Design review of a minibinder for a winged helix-turn-helix regulator

The target is a winged helix-turn-helix transcriptional regulator from Pseudorhodoplanes sp., or possibly one domain of it. The site is a mostly helical surface that mixes nonpolar and charged side chains.

Target sequence: MKSRPVYDLSQRLPYLINRLGVAIVARATDGGLARFNLTIPMWRVLAVLAHRGELRQVDLSAATSLDAPTVSRLISAGVRRGLVTRTRSDTSNREVTVRLTRAGRDIVVELLPMMVSVERALFRGVSKPDIARFKAILRRMYDNMADYGAAGPKPARKAAPAARRRRS

Starting binder, 69 residues: MFDLSGLTDDQKFAYAAWLVLVGDDEKEAARIAKEVLKGGPPKSTLEKILEMLDEDDEVYKAVKERLNQ

Modelled complex:
Amino acid sequence: MKSRPVYDLSQRLPYLINRLGVAIVARATDGGLARFNLTIPMWRVLAVLAHRGELRQVDLSAATSLDAPTVSRLISAGVRRGLVTRTRSDTSNREVTVRLTRAGRDIVVELLPMMVSVERALFRGVSKPDIARFKAILRRMYDNMADYGAAGPKPARKAAPAARRRRS
Amino acid sequence: MFDLSGLTDDQKFAYAAWLVLVGDDEKEAARIAKEVLKGGPPKSTLEKILEMLDEDDEVYKAVKERLNQ
Repeated sequence: MKSRPVYDLSQRLPYLINRLGVAIVARATDGGLARFNLTIPMWRVLAVLAHRGELRQVDLSAATSLDAPTVSRLISAGVRRGLVTRTRSDTSNREVTVRLTRAGRDIVVELLPMMVSVERALFRGVSKPDIARFKAILRRMYDNMADYGAAGPKPARKAAPAARRRRS
Repeated sequence: MFDLSGLTDDQKFAYAAWLVLVGDDEKEAARIAKEVLKGGPPKSTLEKILEMLDEDDEVYKAVKERLNQ
């Protein structure tokens, strides 16, 4: 044995989470997403819209955990493929809402059994209370990383109070 | 709410199972699943439904018994 243990990257939590994510993506892709030329990010957009109905683009970004440029690009691709439509608000041209088309809905419906089956296989041997606890731990870890980013060097930009007047 | 009109019984069940997995509206999920199973779906539909159930689930056992008759 050498004088120091070899650092085992495979035991670090970030590595374990990433490896699991890659495996889940692979199973969903092979199980049906590839047949419809869908990526996981696009699937997230369609599934959230199927579950929640019509959403503002900013709410869709939050619900999918995808950044705004990525969501914008996915929505544009979805519109070109006839999977979603977008509508600008009459009260604000900057507010965009998105909804599924019939074709987008049909794809989600076709893929639901596969997605359920993948997730059932993922949780095999894990109790429902443990799954719930694990999800809560993951949410807490996500919040810790968001707080860490916000608590870093204080941004100098736009520190002024929200007294900035609303645009008419 | 997701529009269920025109869906087959196995697709309705898949939607109900998905609601449970995302942790939302579990009462609606239970209602949909119960209604589908009470409708007496054919064996081919029950086979699809079985694939969406945990083997430890009491519903799995009931569906499995129906398939073996």

The binder lies across the target's Ala47, Ala50 and His51 and a helical stretch from Arg105 to Arg120. All structures and binding effects here are computed predictions, and experiments might show something different. Each step makes replacements in the working design, meaning the best binder so far.

Step 1 puts phenylalanine in place of Trp18 and alanine in place of Leu19, both in the binder's first helix. Trp18 rests on target Ala47, His51 and Leu112, while Leu19 grazes His51. In the prediction, this variant seems to bind less strongly than the starting design, which is kept. No reliable pose emerges, but both smaller side chains plausibly cover less of the target.

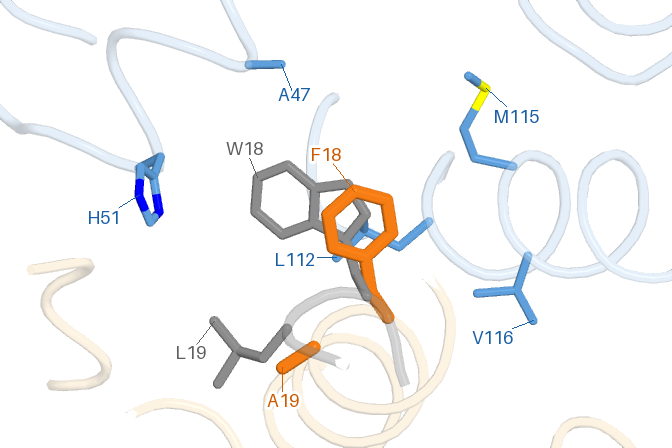
Phenylalanine and alanine in place of Trp18 and Leu19, with old side chains gray, new ones orange, and target residues including Ala47, His51 and Leu112 blue. Here and below, any dashes link polar atoms that lie close in one sampled model; the description keeps to bonds found in a majority of the models.

Step 2 tries isoleucine in place of Phe2 and phenylalanine in place of Leu53, both in loops. Phe2 lies against target Ala50, Arg105 and Val109, and Leu53 just reaches target Arg120. Compared with the working design, the pair is predicted to enhance affinity and is carried forward. Ile2 forms a backbone-to-backbone hydrogen bond with target Ala50, which binder Tyr15 and Trp18 now also contact, and binder Asp54 gains a salt bridge to target Lys128. The binder may sit more snugly, though neither replacement can be credited alone.

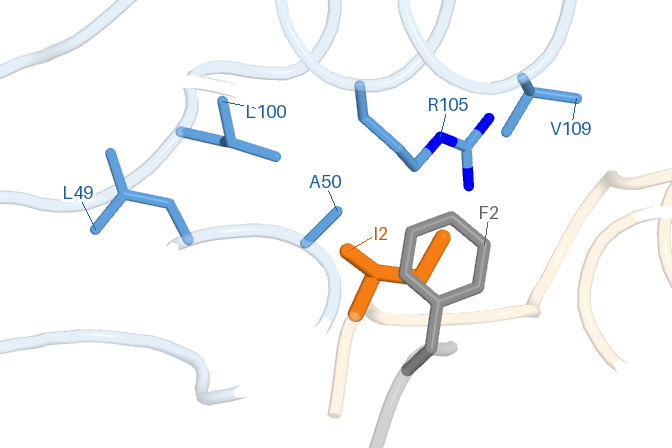
Isoleucine in place of Phe2, with target Ala50, Arg105 and Val109.

Step 3 has phenylalanine in place of Leu7 and leucine in place of Glu51. Leu7, in the opening loop, touches target Arg105 and Val109, while Glu51, in the third helix, hydrogen-bonds through its backbone to target Arg120. Predicted affinity after these replacements is greatly reduced, and both are dropped. The new residues keep those contacts, which leaves the loss unexplained.

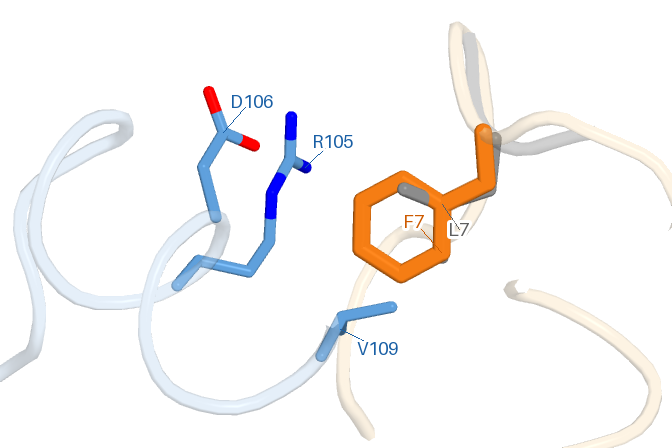
Phenylalanine in place of Leu7, with target Arg105, Asp106 and Val109.

Step 4 uses only phenylalanine in place of Leu7, the residue against target Arg105 and Val109. As modelled, the variant seems to bind far less strongly than the working design and is discarded. Phe7 reaches the same partners, but binder Trp18 loses target Ala50. The bulkier ring may shift how the binder sits.

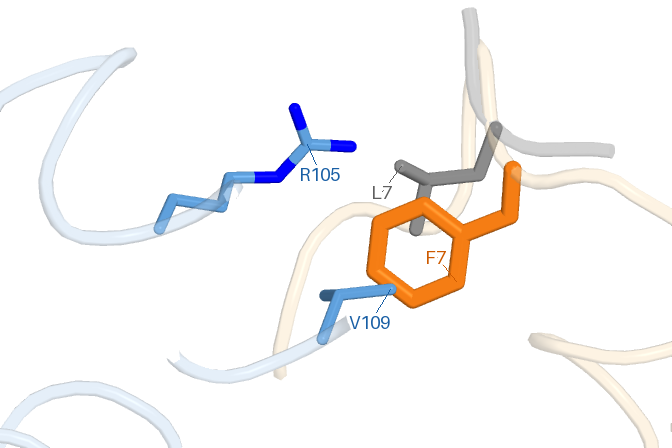
Phenylalanine in place of Leu7, beside target Arg105 and Val109.

Step 5 combines phenylalanine in place of Leu7, leucine in place of Glu51 and valine in place of Ala62. Leu7 meets target Arg105 and Val109, Glu51 meets target Arg120, and Ala62, in the fourth helix, has no lasting target contact. The set is predicted to reduce affinity sharply, so the working design stands. The pose is uncertain, though Phe7 alone could account for the loss.

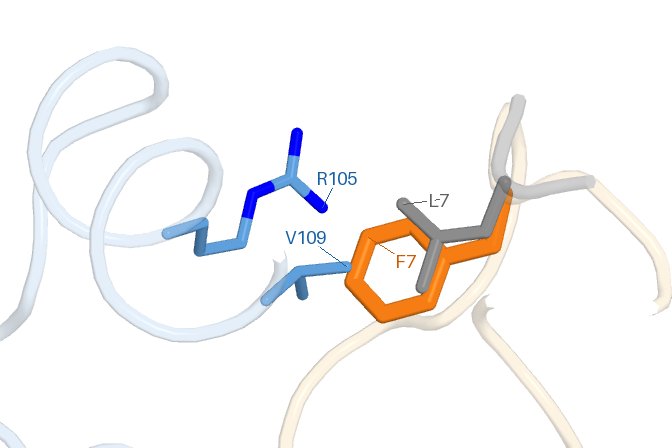
Phenylalanine in place of Leu7, shown with target Arg105 and Val109.

Step 6 puts phenylalanine in place of Met1, isoleucine in place of Leu19 and arginine in place of Leu21. Met1 touches target His51, Leu19 brushes it, and Leu21, in the first helix, covers target Val116 and Glu119. Predicted affinity is improved, and all three enter the working design. Phe1 adds a backbone-to-backbone hydrogen bond with His51, Ile19 settles against that histidine, and the backbone of binder Phe53 bonds to target Arg120. These gains may outweigh binder Ile2 losing its bond to target Ala50, and Arg21 leaving Val116 and bringing like charge near Arg120.

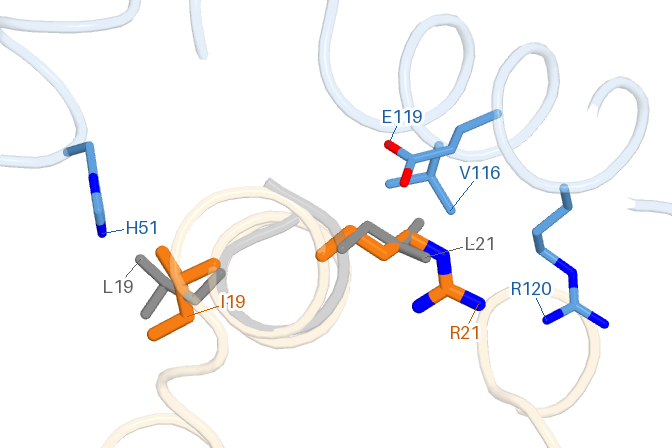
Arginine in place of Leu21 and isoleucine in place of Leu19, with target His51, Val116, Glu119 and Arg120.

Step 7 tries tyrosine in place of Trp18, which now spans target Ala47, Ala50, His51, Leu112 and Val116. The modelled variant seems to bind less strongly than the working design, so tryptophan stays. Tyr18 retains only Ala47 and Leu112, and binder Val22 parts from target His51. A single ring is probably too small to bridge this patch.

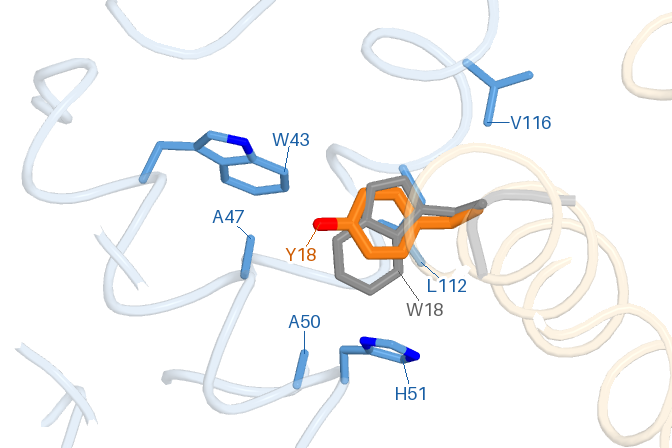
Tyrosine in place of Trp18, with target Ala47, Ala50, His51, Leu112 and Val116.

Step 8 has glutamate in place of Phe53, whose backbone bonds to target Arg120. Compared with the working design, it is predicted to reduce affinity greatly and is dropped. Glu53 has no stable target contact, binder Asp54 and Asp56 lose their respective salt bridges to target Arg120 and Lys128, and binder Ala17 leaves target Val116. An acid might seem suited to these basic neighbours, but a nonpolar side chain may be what holds this loop in position.

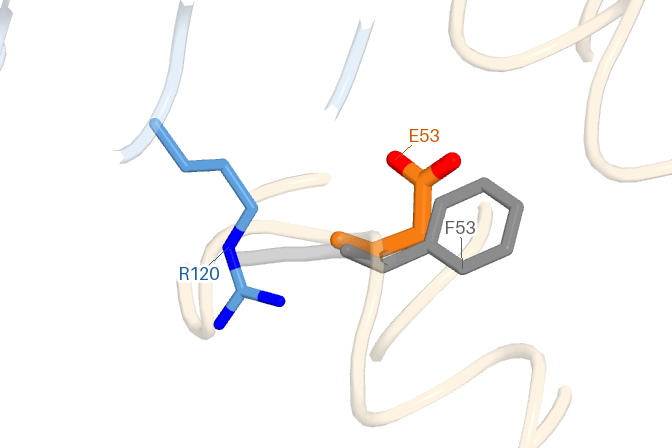
Glutamate in place of Phe53, with target Arg120.

Step 9 returns to phenylalanine in place of Leu7, which still touches target Arg105 and Val109 in the updated working design. Predicted affinity is reduced, and leucine stays. Phe7 keeps both partners, but binder Ser5 loses its backbone hydrogen bond to Arg105, again suggesting that the ring disturbs contacts beyond its own.

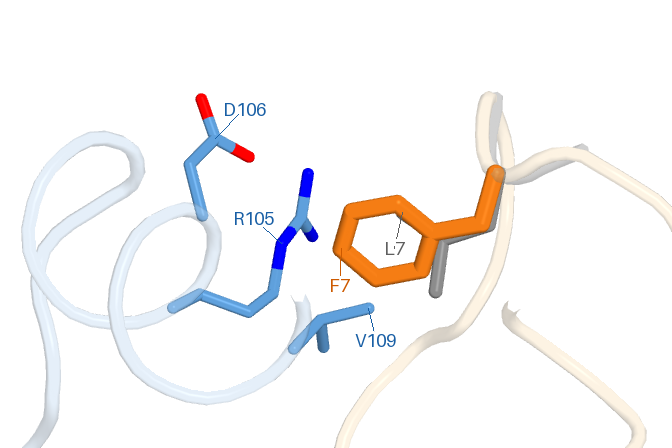
Phenylalanine in place of Leu7, near target Arg105, Asp106 and Val109.

Step 10 puts methionine in place of both Leu4 and Leu7, and tryptophan in place of Tyr15. Leu4 skims target Arg105, and Leu7 rests on it and Val109. Tyr15, in the first helix, touches target Leu112 and hydrogen-bonds to the backbone of target Ala50. In the prediction, the variant seems to bind far less strongly and is set aside. With no dependable pose the cause is unclear, although losing the tyrosine hydroxyl may contribute.

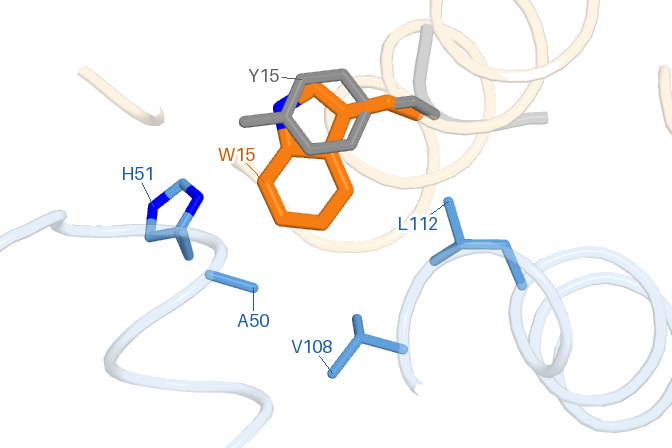
Tryptophan in place of Tyr15, with target Ala50, His51, Val108 and Leu112.

Step 11 combines methionine in place of Leu7, leucine in place of Arg21 and glutamate in place of Val22. Leu7 contacts target Arg105 and Val109, Arg21 target Glu119, and Val22 target His51. Together they are predicted to reduce affinity relative to the working design, which stands. Leu21 reaches target Val116, Glu119, Arg120 and Phe123, but Met7 loses Arg105 and Glu22 approaches the similarly charged Glu119. Binder Tyr15 also loses its bond to target Ala50. Repulsion and lost contacts may mask any benefit from leucine.

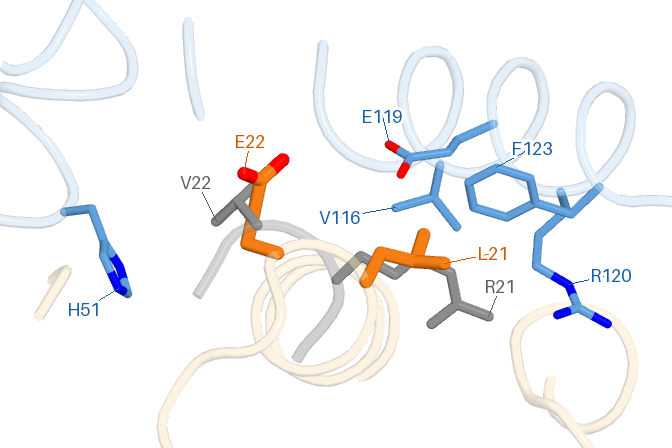
Leucine in place of Arg21 and glutamate in place of Val22, with target His51, Val116, Glu119, Arg120 and Phe123.

Step 12 tries glutamine in place of Ser5, valine in place of Ile19 and lysine in place of Asp56. Ser5 bonds to target Arg105, Ile19 touches target His51, and the loop residue Asp56 forms a salt bridge with target Lys128. Predicted affinity is greatly reduced, and none is kept. The binder cannot be placed reliably, but reversing the charge beside Lys128 is a plausible cause.

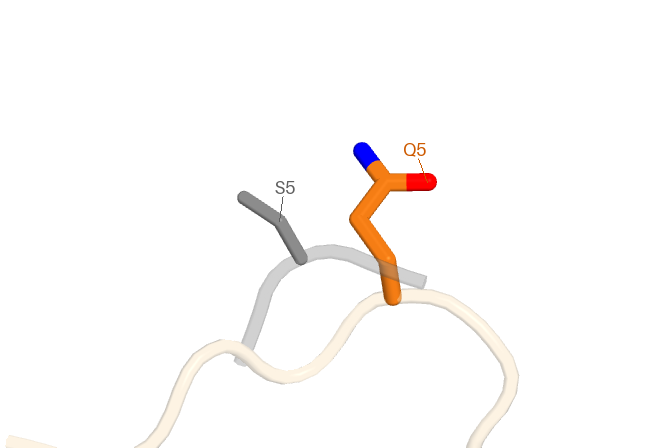
Glutamine in place of Ser5, with no target residue near enough to draw.

Step 13 has tyrosine in place of Asp3, glycine in place of Arg21 and glutamine in place of Val22. The Asp3 backbone bonds to target Arg105, while Arg21 and Val22 touch target Glu119 and His51 respectively. As modelled, the variant seems to bind far less strongly and is discarded. Tyr3 only grazes Arg105, binder Phe1 stops resting on His51, and Gln22 moves to target Phe123 and Lys135. The binder appears to shift, perhaps partly because glycine loosens its first helix.

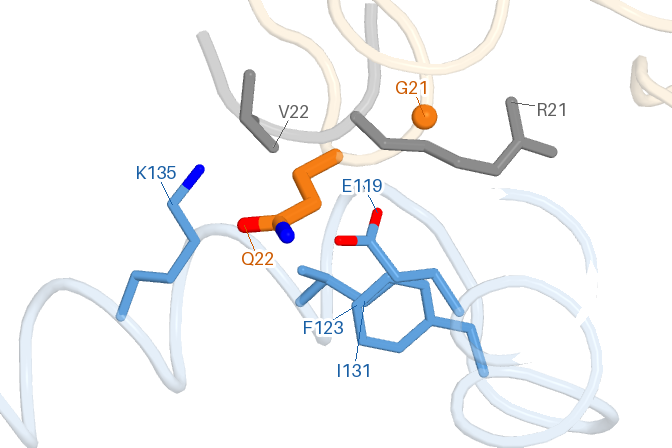
Glutamine in place of Val22 and glycine in place of Arg21, with the old binder overlaid on the new pose beside target Glu119, Phe123, Ile131 and Lys135.

Step 14 uses only leucine in place of Arg21, which lies against target Glu119 and close to target Arg120. Compared with the working design, it is predicted to enhance affinity and is carried forward. Leu21 regains target Val116 and keeps Glu119, probably trading repulsion for nonpolar contact. This suggests that step 6 gained despite its arginine, and that step 11 suffered from its other replacements.

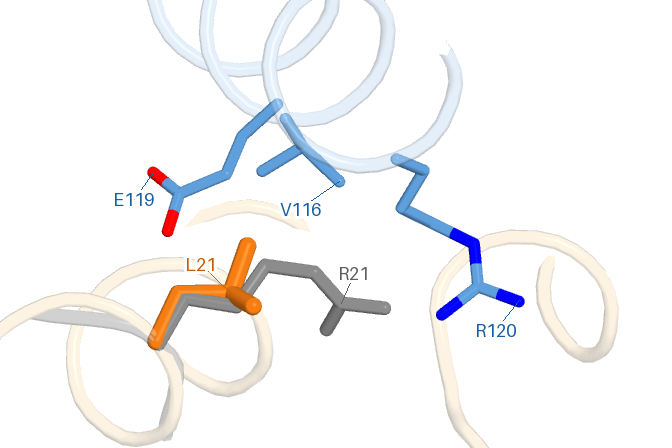
Leucine in place of Arg21, with target Val116, Glu119 and Arg120.

Step 15 combines phenylalanine in place of Leu7, tyrosine in place of Trp18 and leucine in place of Glu51. The old residues respectively meet target Arg105 and Val109, the patch around target Leu112, and target Arg120. Predicted affinity is greatly reduced, and the set is dropped. No trustworthy pose results, but Phe7 and Tyr18 each fare worse alone and probably both contribute.

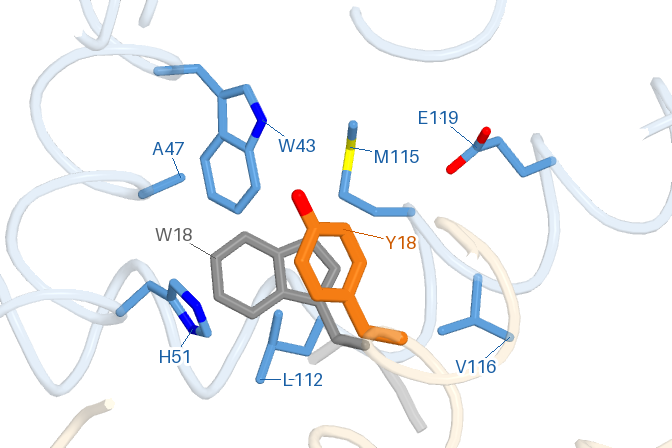
Tyrosine in place of Trp18, with target residues including Ala47, His51, Leu112 and Val116.

Step 16 isolates leucine in place of Glu51, whose backbone bonds to target Arg120. The modelled variant seems to bind less strongly than the working design, so glutamate stays. Leu51 makes the same bond, and the contacts offer no explanation.

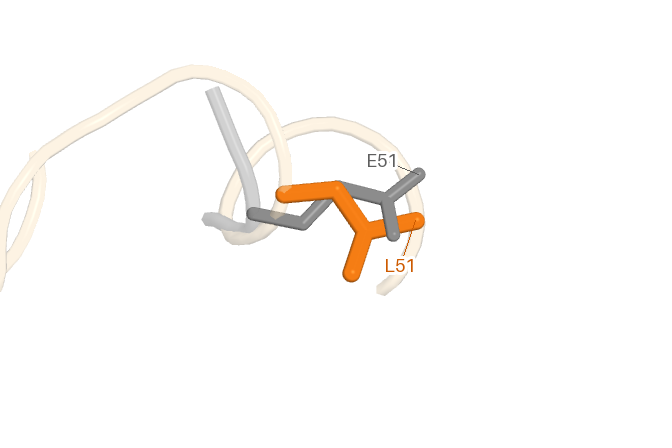
Leucine in place of Glu51, with no target residue close enough to show.

Step 17 puts phenylalanine in place of Leu4, isoleucine in place of Ala14 and tyrosine in place of Trp18. Leu4 brushes target Arg105, Ala14 in the first helix touches target Pro113, and Trp18 covers its broad patch. The set is predicted to reduce affinity sharply against the working design and is not kept. Ile14 adds target Leu112, but Phe4 finds no steady partner, Tyr18 holds only Leu112, and binder Tyr15 loses its bond to target Ala50. Extra bulk at position 14 may compound the smaller ring's poor reach.

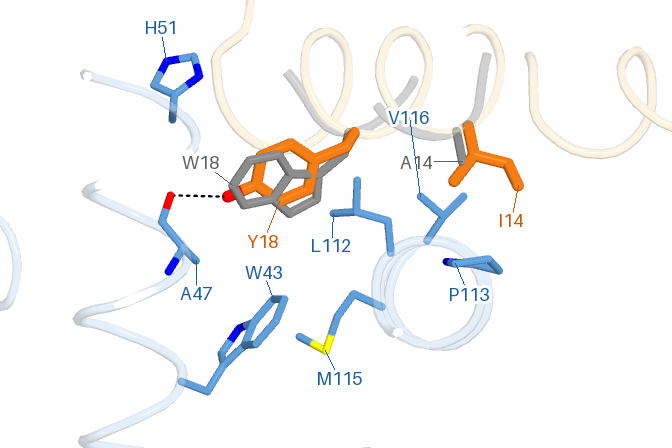
Tyrosine in place of Trp18 and isoleucine in place of Ala14, with target residues including His51, Leu112 and Pro113.

Step 18 pairs phenylalanine in place of Leu7, which touches target Arg105 and Val109, with tyrosine in place of Trp18, which reaches from target Ala47 to Val116. Predicted affinity is greatly reduced, and both are dropped. Phe7 keeps its partners, Tyr18 touches only target Leu112, and binder Ser5 loses its bond to Arg105. The drawbacks seen separately appear to combine.

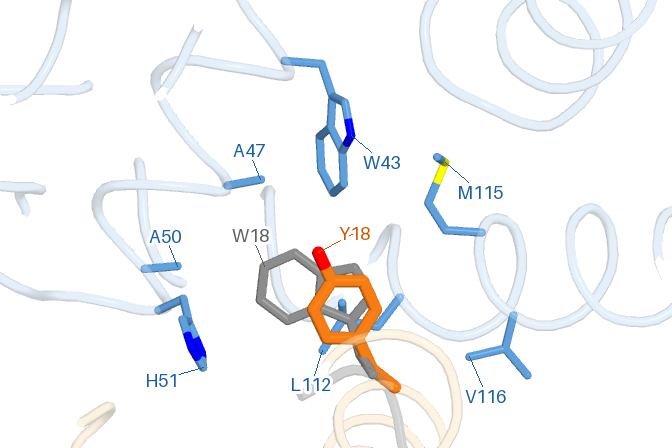
Tyrosine in place of Trp18, among target residues including Ala47, Ala50, His51 and Leu112.

The best design overall comes from step 14 and is predicted to bind far more strongly than the start. It carries phenylalanine in place of Met1 and Leu53, and isoleucine in place of Phe2 and Leu19, with the original Leu21 restored.

Final binder: FIDLSGLTDDQKFAYAAWIVLVGDDEKEAARIAKEVLKGGPPKSTLEKILEMFDEDDEVYKAVKERLNQ

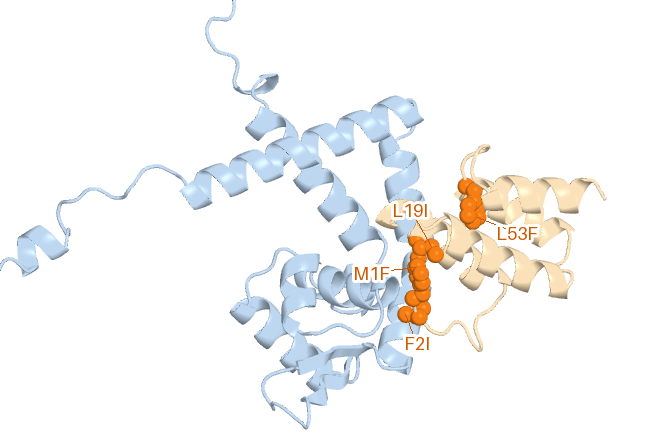
The final complex, with the target pale blue, the binder pale orange and side chains that differ from the start as orange spheres.

The predictions favor a largely nonpolar first helix on the binder. Trp18 spans target Ala47, Ala50, His51, Leu112 and Val116, Tyr15 bonds to the Ala50 backbone, Ile19 and Val22 rest on His51, and Leu21 covers Val116. In the opening loop, they favor leucine at position 7 against target Arg105 and Val109, alongside backbone hydrogen bonds from Asp3 and Ser5 to Arg105. Binder Phe1 and Ile2 add nonpolar contact at target His51 and Ala50, although they, like Ile19, show gains only in combinations. Facing target Arg120 and Lys128, the preferred binder keeps Glu51, a nonpolar Phe53, and salt bridges from Asp54, Asp56 and Asp57.

Single replacements argue against phenylalanine at binder position 7, tyrosine at 18, arginine at 21, leucine at 51 and glutamate at 53. Combined replacements suggest, less firmly, also avoiding an acid at 22 near target Glu119, a base at 56 near target Lys128, and glycine at 21.